Our target is a gamma carbonic anhydrase family protein from Actinomycetota.

Here is its sequence: MAVYALGDQVPDLHPSAYVHPQATVIGSVVLGAGASVWPGAVLRGDYGTITVGARTSVQDGTVVHTRRYATGLTLLRS

And here is the starting nanobody, numbered sequentially along its chain: EVQLVESGGGLVQPGGSLRLSCAASDYLSSSYIVGWYRQAPGKGREFVAAITYRGRTDYADSVKGRFTISRDNSKNTVYLQMNSLRAEDTAVYYCAAREITSPTYKYWGQGTQVTVSS

The two are predicted to dock like this:
């Protein structure tokens, strides 16, 4: 569990990133240096890319996915 | 259980090069991150470089432009190419591995000595 490709769309995780075992990261998701994804959070980059900035924490239960209309999202929270 | 074995250390003159290897005793899945750390006498262990299964890298500022981390997944081996070596690079170099889902490095090698001196 935790990190999944969606066909050719593969998560690109910085070596210092952390993804909790109960979090879900799918497809075109970029995690920056020191980024973290916490229990119950879901990041699904199917129509576009979700970028989690450096040292940004995606908190418990947060659900983010791209849509056909909005194909790029950048998260910058600490 | 995974065991990590470093090799390639030695004595080299300033400005010289060495290539370190870190061989894993068992397959490291795509969720593992492999890093190099070093420890000089009387100092704490210091981050050098890390690489993900898909090849994304990170480097300490002190080695950027001189060191290159790479991996050969078919050989289950990670390399550290060290160029333009300086006296301050003298240390025991350790290979370490963690899963992306672990906050800490779980597996550590025994280390290989790198000595840079005239």
């Amino acid at each position: 569990m935790a990190v999944y490709a969606l066909g050719d769309q593969v998560p690109d995780l910085h070596p210092s990133a952390y993804v909790h075992p109960q979090a879900t990261v799918i497809g075109s998701v970029v995690l920056g240096a020191g980024a973290s994804v916490w229990p119950g959070a879901v990041l699904r980059g199917d129509y576009g890319t979700i970028t989690v900035g450096a040292r940004t924490s995606v908190q418990d239960g947060t659900v983010v996915h791209t849509r056909r209309y909005a194909t790029g999202l950048t998260l910058l929270r600490s | 259980e995974v065991q990590l074995v470093e090799s390639g250390g030695g004595l080299v003159q300033p400005g010289g090069s060495l290539r370190l290897s870190c061989a894993a005793s068992d397959y490291l899945s795509s969720s593992y991150i492999v890093g190099w750390y070093r420890q000089a006498p009387g100092k704490g262990r210091e981050f050098v470089a890390a690489i993900t299964y898909r090849g994304r890298t990170d480097y300490a500022d002190s080695v950027k432009g001189r060191f290159t981390i790479s991996r050969d997944n078919s050989k289950n081996t990670v390399y550290l190419q060290m160029n333009s070596l300086r006296a301050e690079d003298t240390a025991v170099y350790y290979c370490a591995a963690r899963e992306i889902t672990s906050p800490t490095y779980k597996y550590w090698g025994q280390g290989t000595q790198v000595t840079v001196s005239s």

Every structure and binding outcome that follows is computed, not measured.

We begin with P103R, in the binder's CDR3, where Pro103 rests against the target's Tyr18. Carrying P103R, the binder is predicted to bind about as well as the starting sequence, which remains our working design. The arginine keeps Tyr18 and also reaches the target's Trp38, to no apparent benefit.

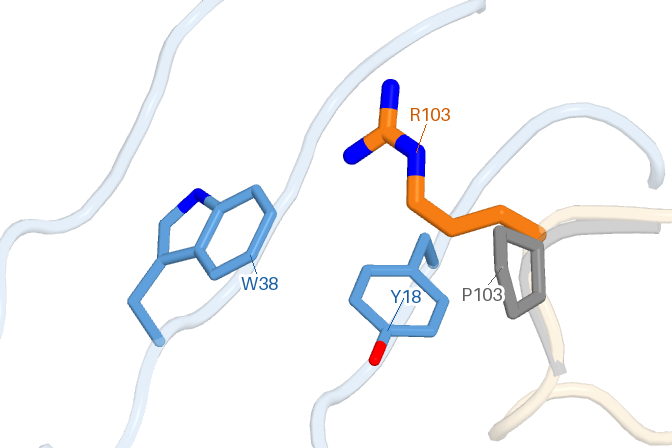
P103R near Tyr18 and Trp38, with the old side chain gray, the new one orange and target residues blue. Dashes in these pictures mark polar contacts in a single prediction; the text goes by what most predictions agree on, which may be fewer bonds.

Next is I51W, in CDR2, where Ile51 only grazes the target's Pro15. The modelled complex is likely looser than with the working design. The variant cannot be placed reliably on the target; perhaps the bulky ring disturbs the shape of CDR2.

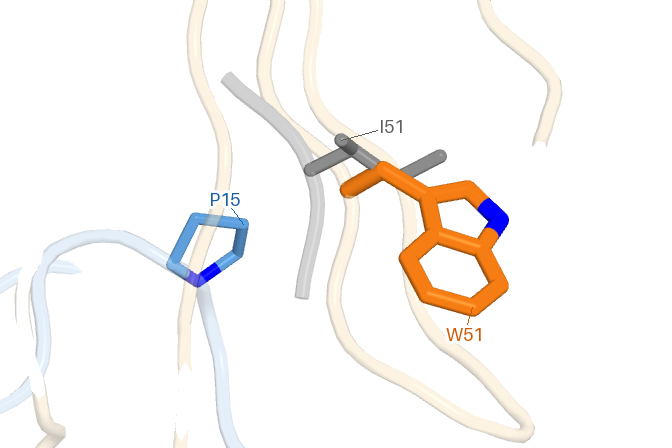
I51W and the target's Pro15.

Next door, A50L replaces an alanine lying against the target's Pro15. The variant's predicted affinity drops sharply. No dependable complex emerges, and I suspect there is no room for leucine so close to the proline.

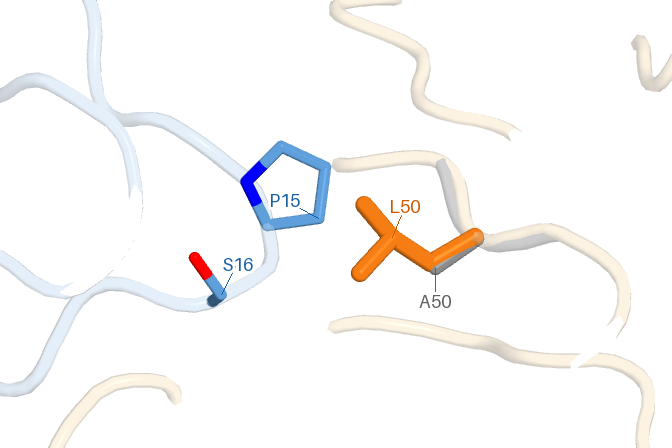
A50L laid onto the earlier design's pose, with the target's Pro15 and Ser16.

R54G/R98L changes two arginines. Arg54, in CDR2, contacts the target's Val10, while Arg98, in CDR3, hydrogen-bonds to the backbone of its Pro15 and Ala17. If you make this pair, predicted binding goes far down. The binding geometry becomes uncertain. Glycine has no side chain for Val10 and leucine's cannot hydrogen-bond, so either could be responsible.

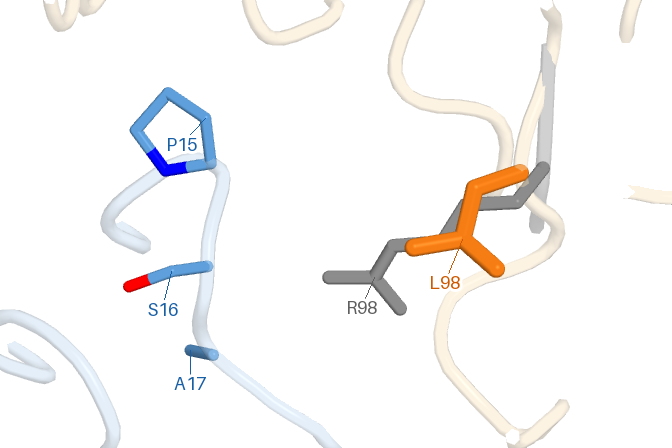
R98L laid onto the earlier design's pose, with the target's Pro15, Ser16 and Ala17.

In CDR1, I33V trims a methyl group from another residue touching the target's Pro15. Carrying it, the binder is predicted to bind better, and this becomes the working design. Valine keeps Pro15, the binder's Ser31 gains the target's Val3, and its Thr52 now meets Leu13 and hydrogen-bonds to that residue's backbone. Hydrogen bonds to the target backbone at Asp12, Ala17 and Val19 are lost, so the smaller side chain may let the binder settle differently.

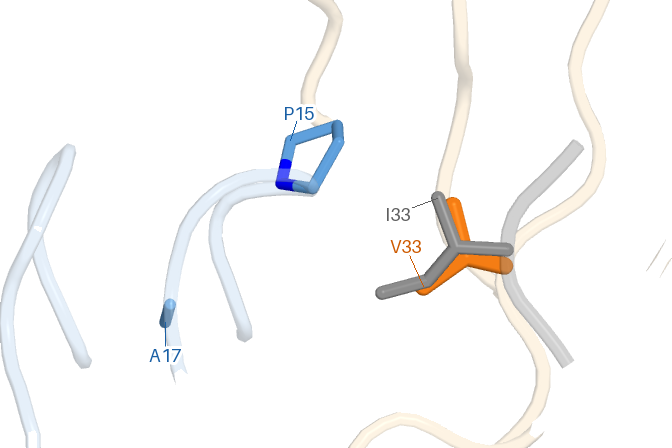
I33V with the target's Pro15 and Ala17.

Now T52M/R54Y. Thr52 touches the target's Leu13 and Pro15, Arg54 touches Val10 and Asp12, and they hydrogen-bond to the backbone of Leu13 and Val10, respectively. The modelled complex is likely looser than with the working design. Methionine and tyrosine keep the nonpolar contacts, but both hydrogen bonds and the contact from position 54 to Asp12 disappear. Those losses may outweigh the return of the bonds lost in the previous step, though we cannot separate the two mutations.

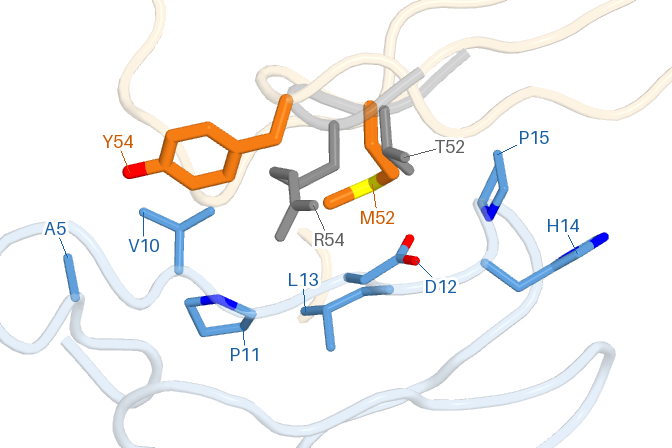
T52M/R54Y beside target residues including Val10, Asp12, Leu13 and Pro15.

S102D changes a CDR3 serine that has no consistent contact with the target. The variant's predicted affinity increases, and Asp102 joins Val33 in the working design. The aspartate makes no lasting contact either, so the contacts do not explain the gain.

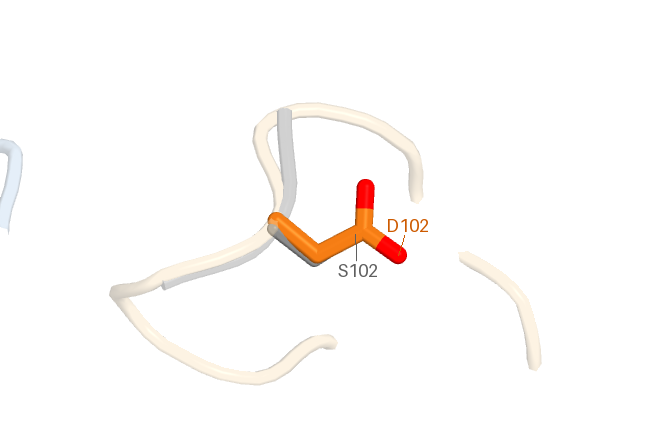
S102D, with no target residue close enough to be drawn.

In S31N/P103V, the CDR1 serine sits against the target's Val3, and the proline by now only brushes Tyr18. If you make both mutations, predicted binding falls steeply. Valine does contact Tyr18, but asparagine leaves Val3 and merely skims the target's Met1. The binder's Thr52 also loses Leu13, and its Tyr53 loses Val10, which suggests that one or both mutations unsettle CDR2's fit.

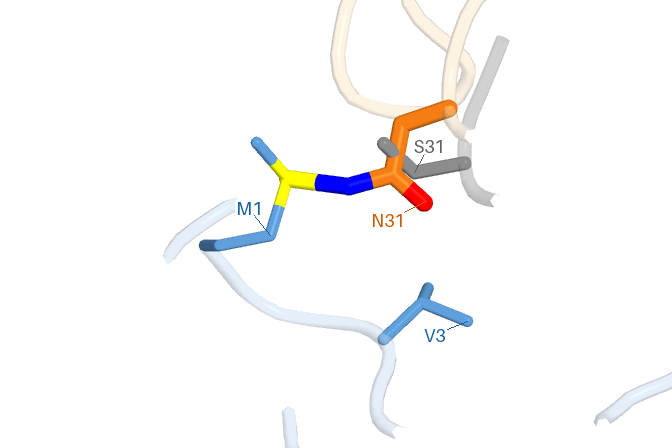
S31N with the target's Met1 and Val3.

D58N swaps acid for amide at a CDR2 residue lying against the target's His14 and Pro15. Carrying it, the binder is expected to bind far worse than the working design. Asparagine touches the same residues, so the contacts offer no explanation. Possibly the negative charge matters, near the target's histidine or the binder's own Arg56.

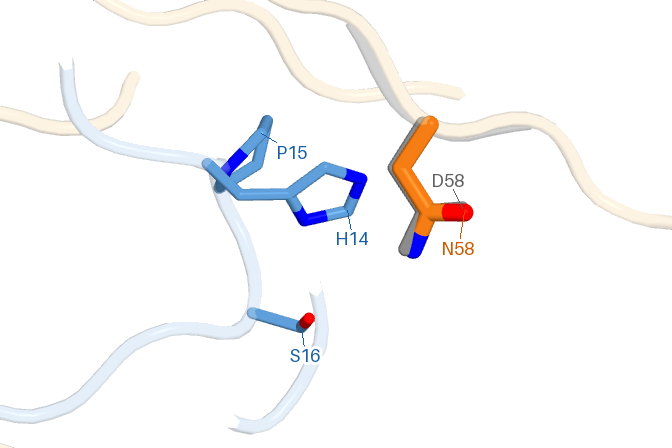
D58N with the target's His14, Pro15 and Ser16.

V33W returns to the valine against the target's Pro15. The modelled complex is likely much looser than with the working design, and it has no trustworthy arrangement. With valine ahead of both isoleucine and tryptophan, space here appears tight.

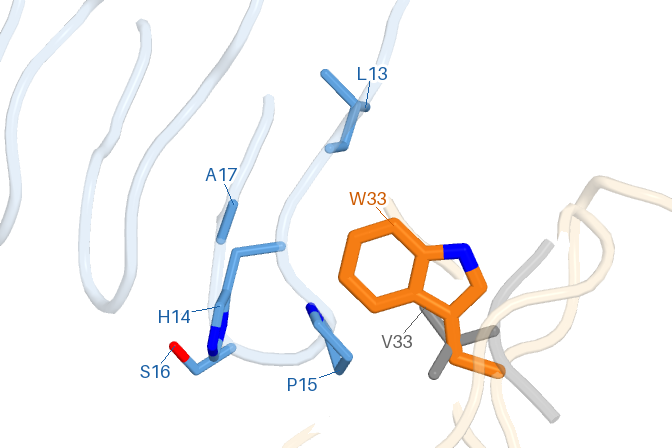
V33W beside the target's Leu13 through Ala17.

D58Y/P103I replaces the aspartate at the target's His14 and Pro15, along with the proline at the edge of Tyr18. Predicted affinity decreases greatly, and the binder finds no well-defined position. Losing the charge at 58 again is a plausible cause, but Ile103 may contribute.

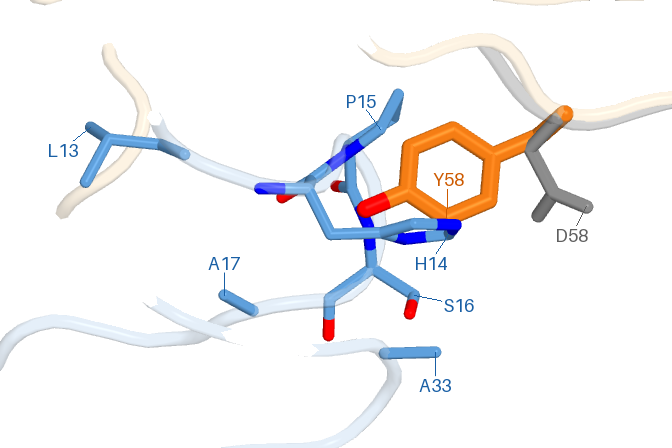
D58Y laid onto the earlier design's pose, with target residues including His14 and Pro15.

Now R56F/P103Y. In CDR2, Arg56 forms a salt bridge with the target's Asp12 and lies along Leu13 and His14, while Pro103 lightly touches Tyr18. If you make this pair, computed binding goes far down. We get no reliable complex to inspect. Phenylalanine cannot form a salt bridge, which may be the reason, though this step does not isolate it.

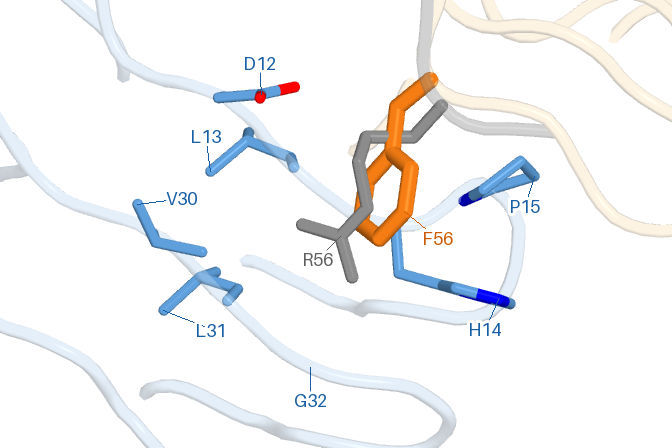
R56F with target residues including Asp12, Leu13 and His14.

R98M changes the arginine that hydrogen-bonds to the target's Pro15 backbone. Carrying it, the binder is predicted to bind far worse than the working design, and its placement becomes doubtful. Methionine is long and flexible too, so what is missing is probably arginine's charged, hydrogen-bonding tip. That also fits the earlier pair containing R98L.

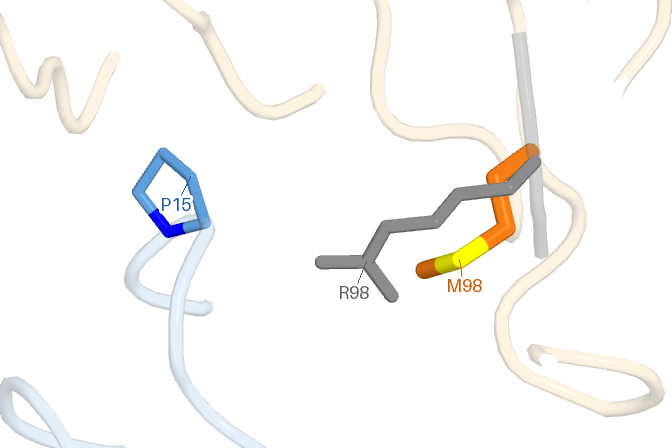
R98M laid onto the earlier design's pose, with the target's Pro15.

S30F/P103R combines a CDR1 serine, in faint contact with the target's Val3, Val10 and Leu13, with the proline skimming Tyr18. The modelled complex is likely tighter, and both mutations enter the working design. Phe30 spreads over the target's Val3, Tyr4, Ala5, Val10 and Pro11, and Arg103 lies against Tyr18. The binder's Ser31 lets go of Val3, while hydrogen bonds return from Arg98 to Ala17 and from Ile100 to Val19. Since P103R alone made little difference earlier, covering this nonpolar patch is the likelier cause, although S30F is never tried alone.

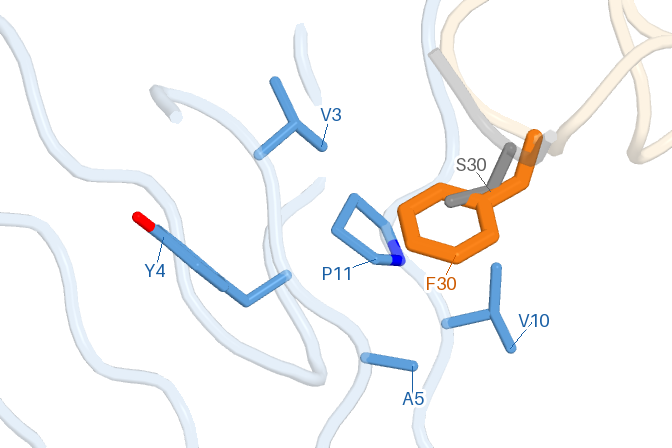
S30F with the target's Val3, Tyr4, Ala5, Val10 and Pro11.

F30Y/I100L alters that phenylalanine and a CDR3 isoleucine, which touches the target's Leu13, Ala17 and Val19 and shares a backbone hydrogen bond with Val19. Predicted affinity decreases relative to the working design. Tyrosine loses Pro11. Leucine keeps the hydrogen bond but no longer nestles against Val19, and neither does the binder's Thr101. Either the added hydroxyl or the shifted branch could spoil a close nonpolar fit.

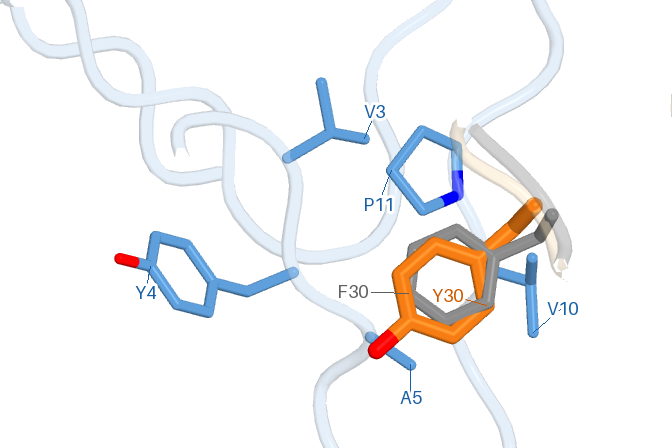
F30Y with the target's Val3, Tyr4, Ala5, Val10 and Pro11.

I100L/D102P changes the same isoleucine, plus the aspartate that now just reaches the target's Tyr18. If you make these, predicted binding drops a long way. Leu100 retains only Leu13 and loses its backbone bond to Val19, while Pro102 grazes the target's Pro21. Further off, the binder's Val33 loses Pro15 and its Thr52 loses Leu13. Proline may bend CDR3 out of position, but leucine could share the blame.

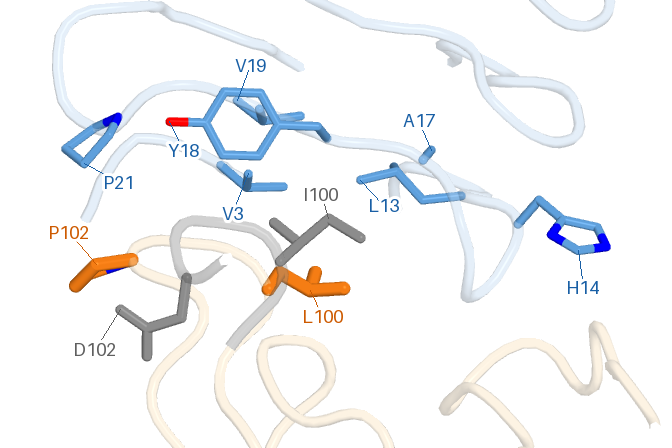
I100L/D102P with target residues including Leu13, Ala17, Val19 and Pro21.

I51P revisits the isoleucine that scarcely meets the target's Pro15. Carrying it, the binder is expected to bind far worse than the working design, with no clear binding mode. As with tryptophan, I infer that this position matters for supporting CDR2, here because proline restricts the backbone and lacks an amide hydrogen.

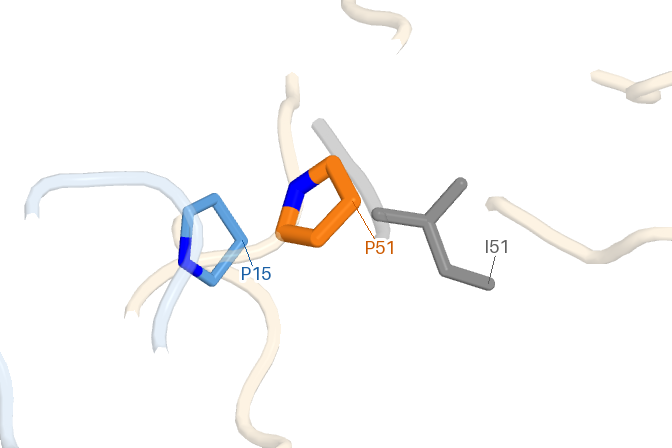
I51P laid onto the earlier design's pose, with the target's Pro15.

R56Y replaces the arginine that pairs with the target's Asp12 and contacts Leu13 and His14. The modelled complex is likely much looser than with the working design, and its structure is unreliable. This mutation stands alone, and together with the earlier R56F pair it suggests that an aromatic ring cannot substitute for the salt bridge.

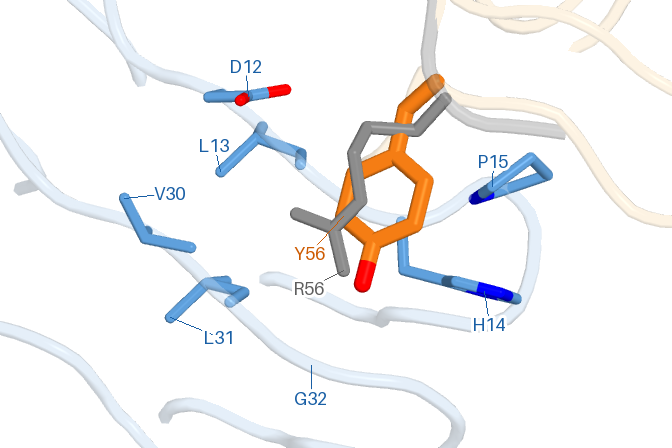
R56Y with target residues including Asp12, Leu13 and His14.

The best design overall therefore carries S30F/I33V/S102D/P103R. It is predicted to bind far better than the starting nanobody, with a confidently modelled interface.

Here is its sequence: EVQLVESGGGLVQPGGSLRLSCAASDYLSFSYVVGWYRQAPGKGREFVAAITYRGRTDYADSVKGRFTISRDNSKNTVYLQMNSLRAEDTAVYYCAAREITDRTYKYWGQGTQVTVSS

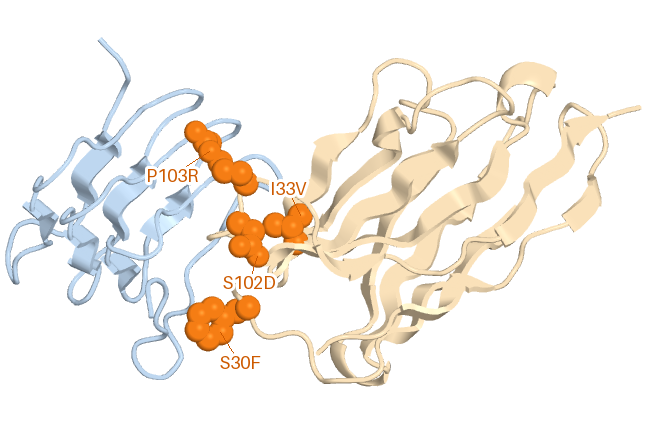
The final complex, with the target pale blue, the binder pale orange and the side chains that differ from the start as orange spheres.

So what does this target want? The predictions favor nonpolar cover from the binder: phenylalanine at 30 over the target's patch around Val3 and Val10, small Val33 and Ala50 around Pro15, and isoleucine at 100 against Leu13, Ala17 and Val19. The preferences at 30 and 100 rest on paired mutations.

They also favor specific polar partners: the binder's Arg56 for the target's Asp12, Arg98 for the backbone of Pro15 and Ala17, and Asp58 beside His14. Less certainly, they favor Thr52 and Arg54 for the backbone of Leu13 and Val10. Aspartate at 102 helps for reasons the contacts leave open, and 103 accepts proline or arginine.

The predictions argue against crowding the target's Pro15, replacing the binder's Ile51 with tryptophan or proline, and giving up the charged side chains at 56, 58 or 98.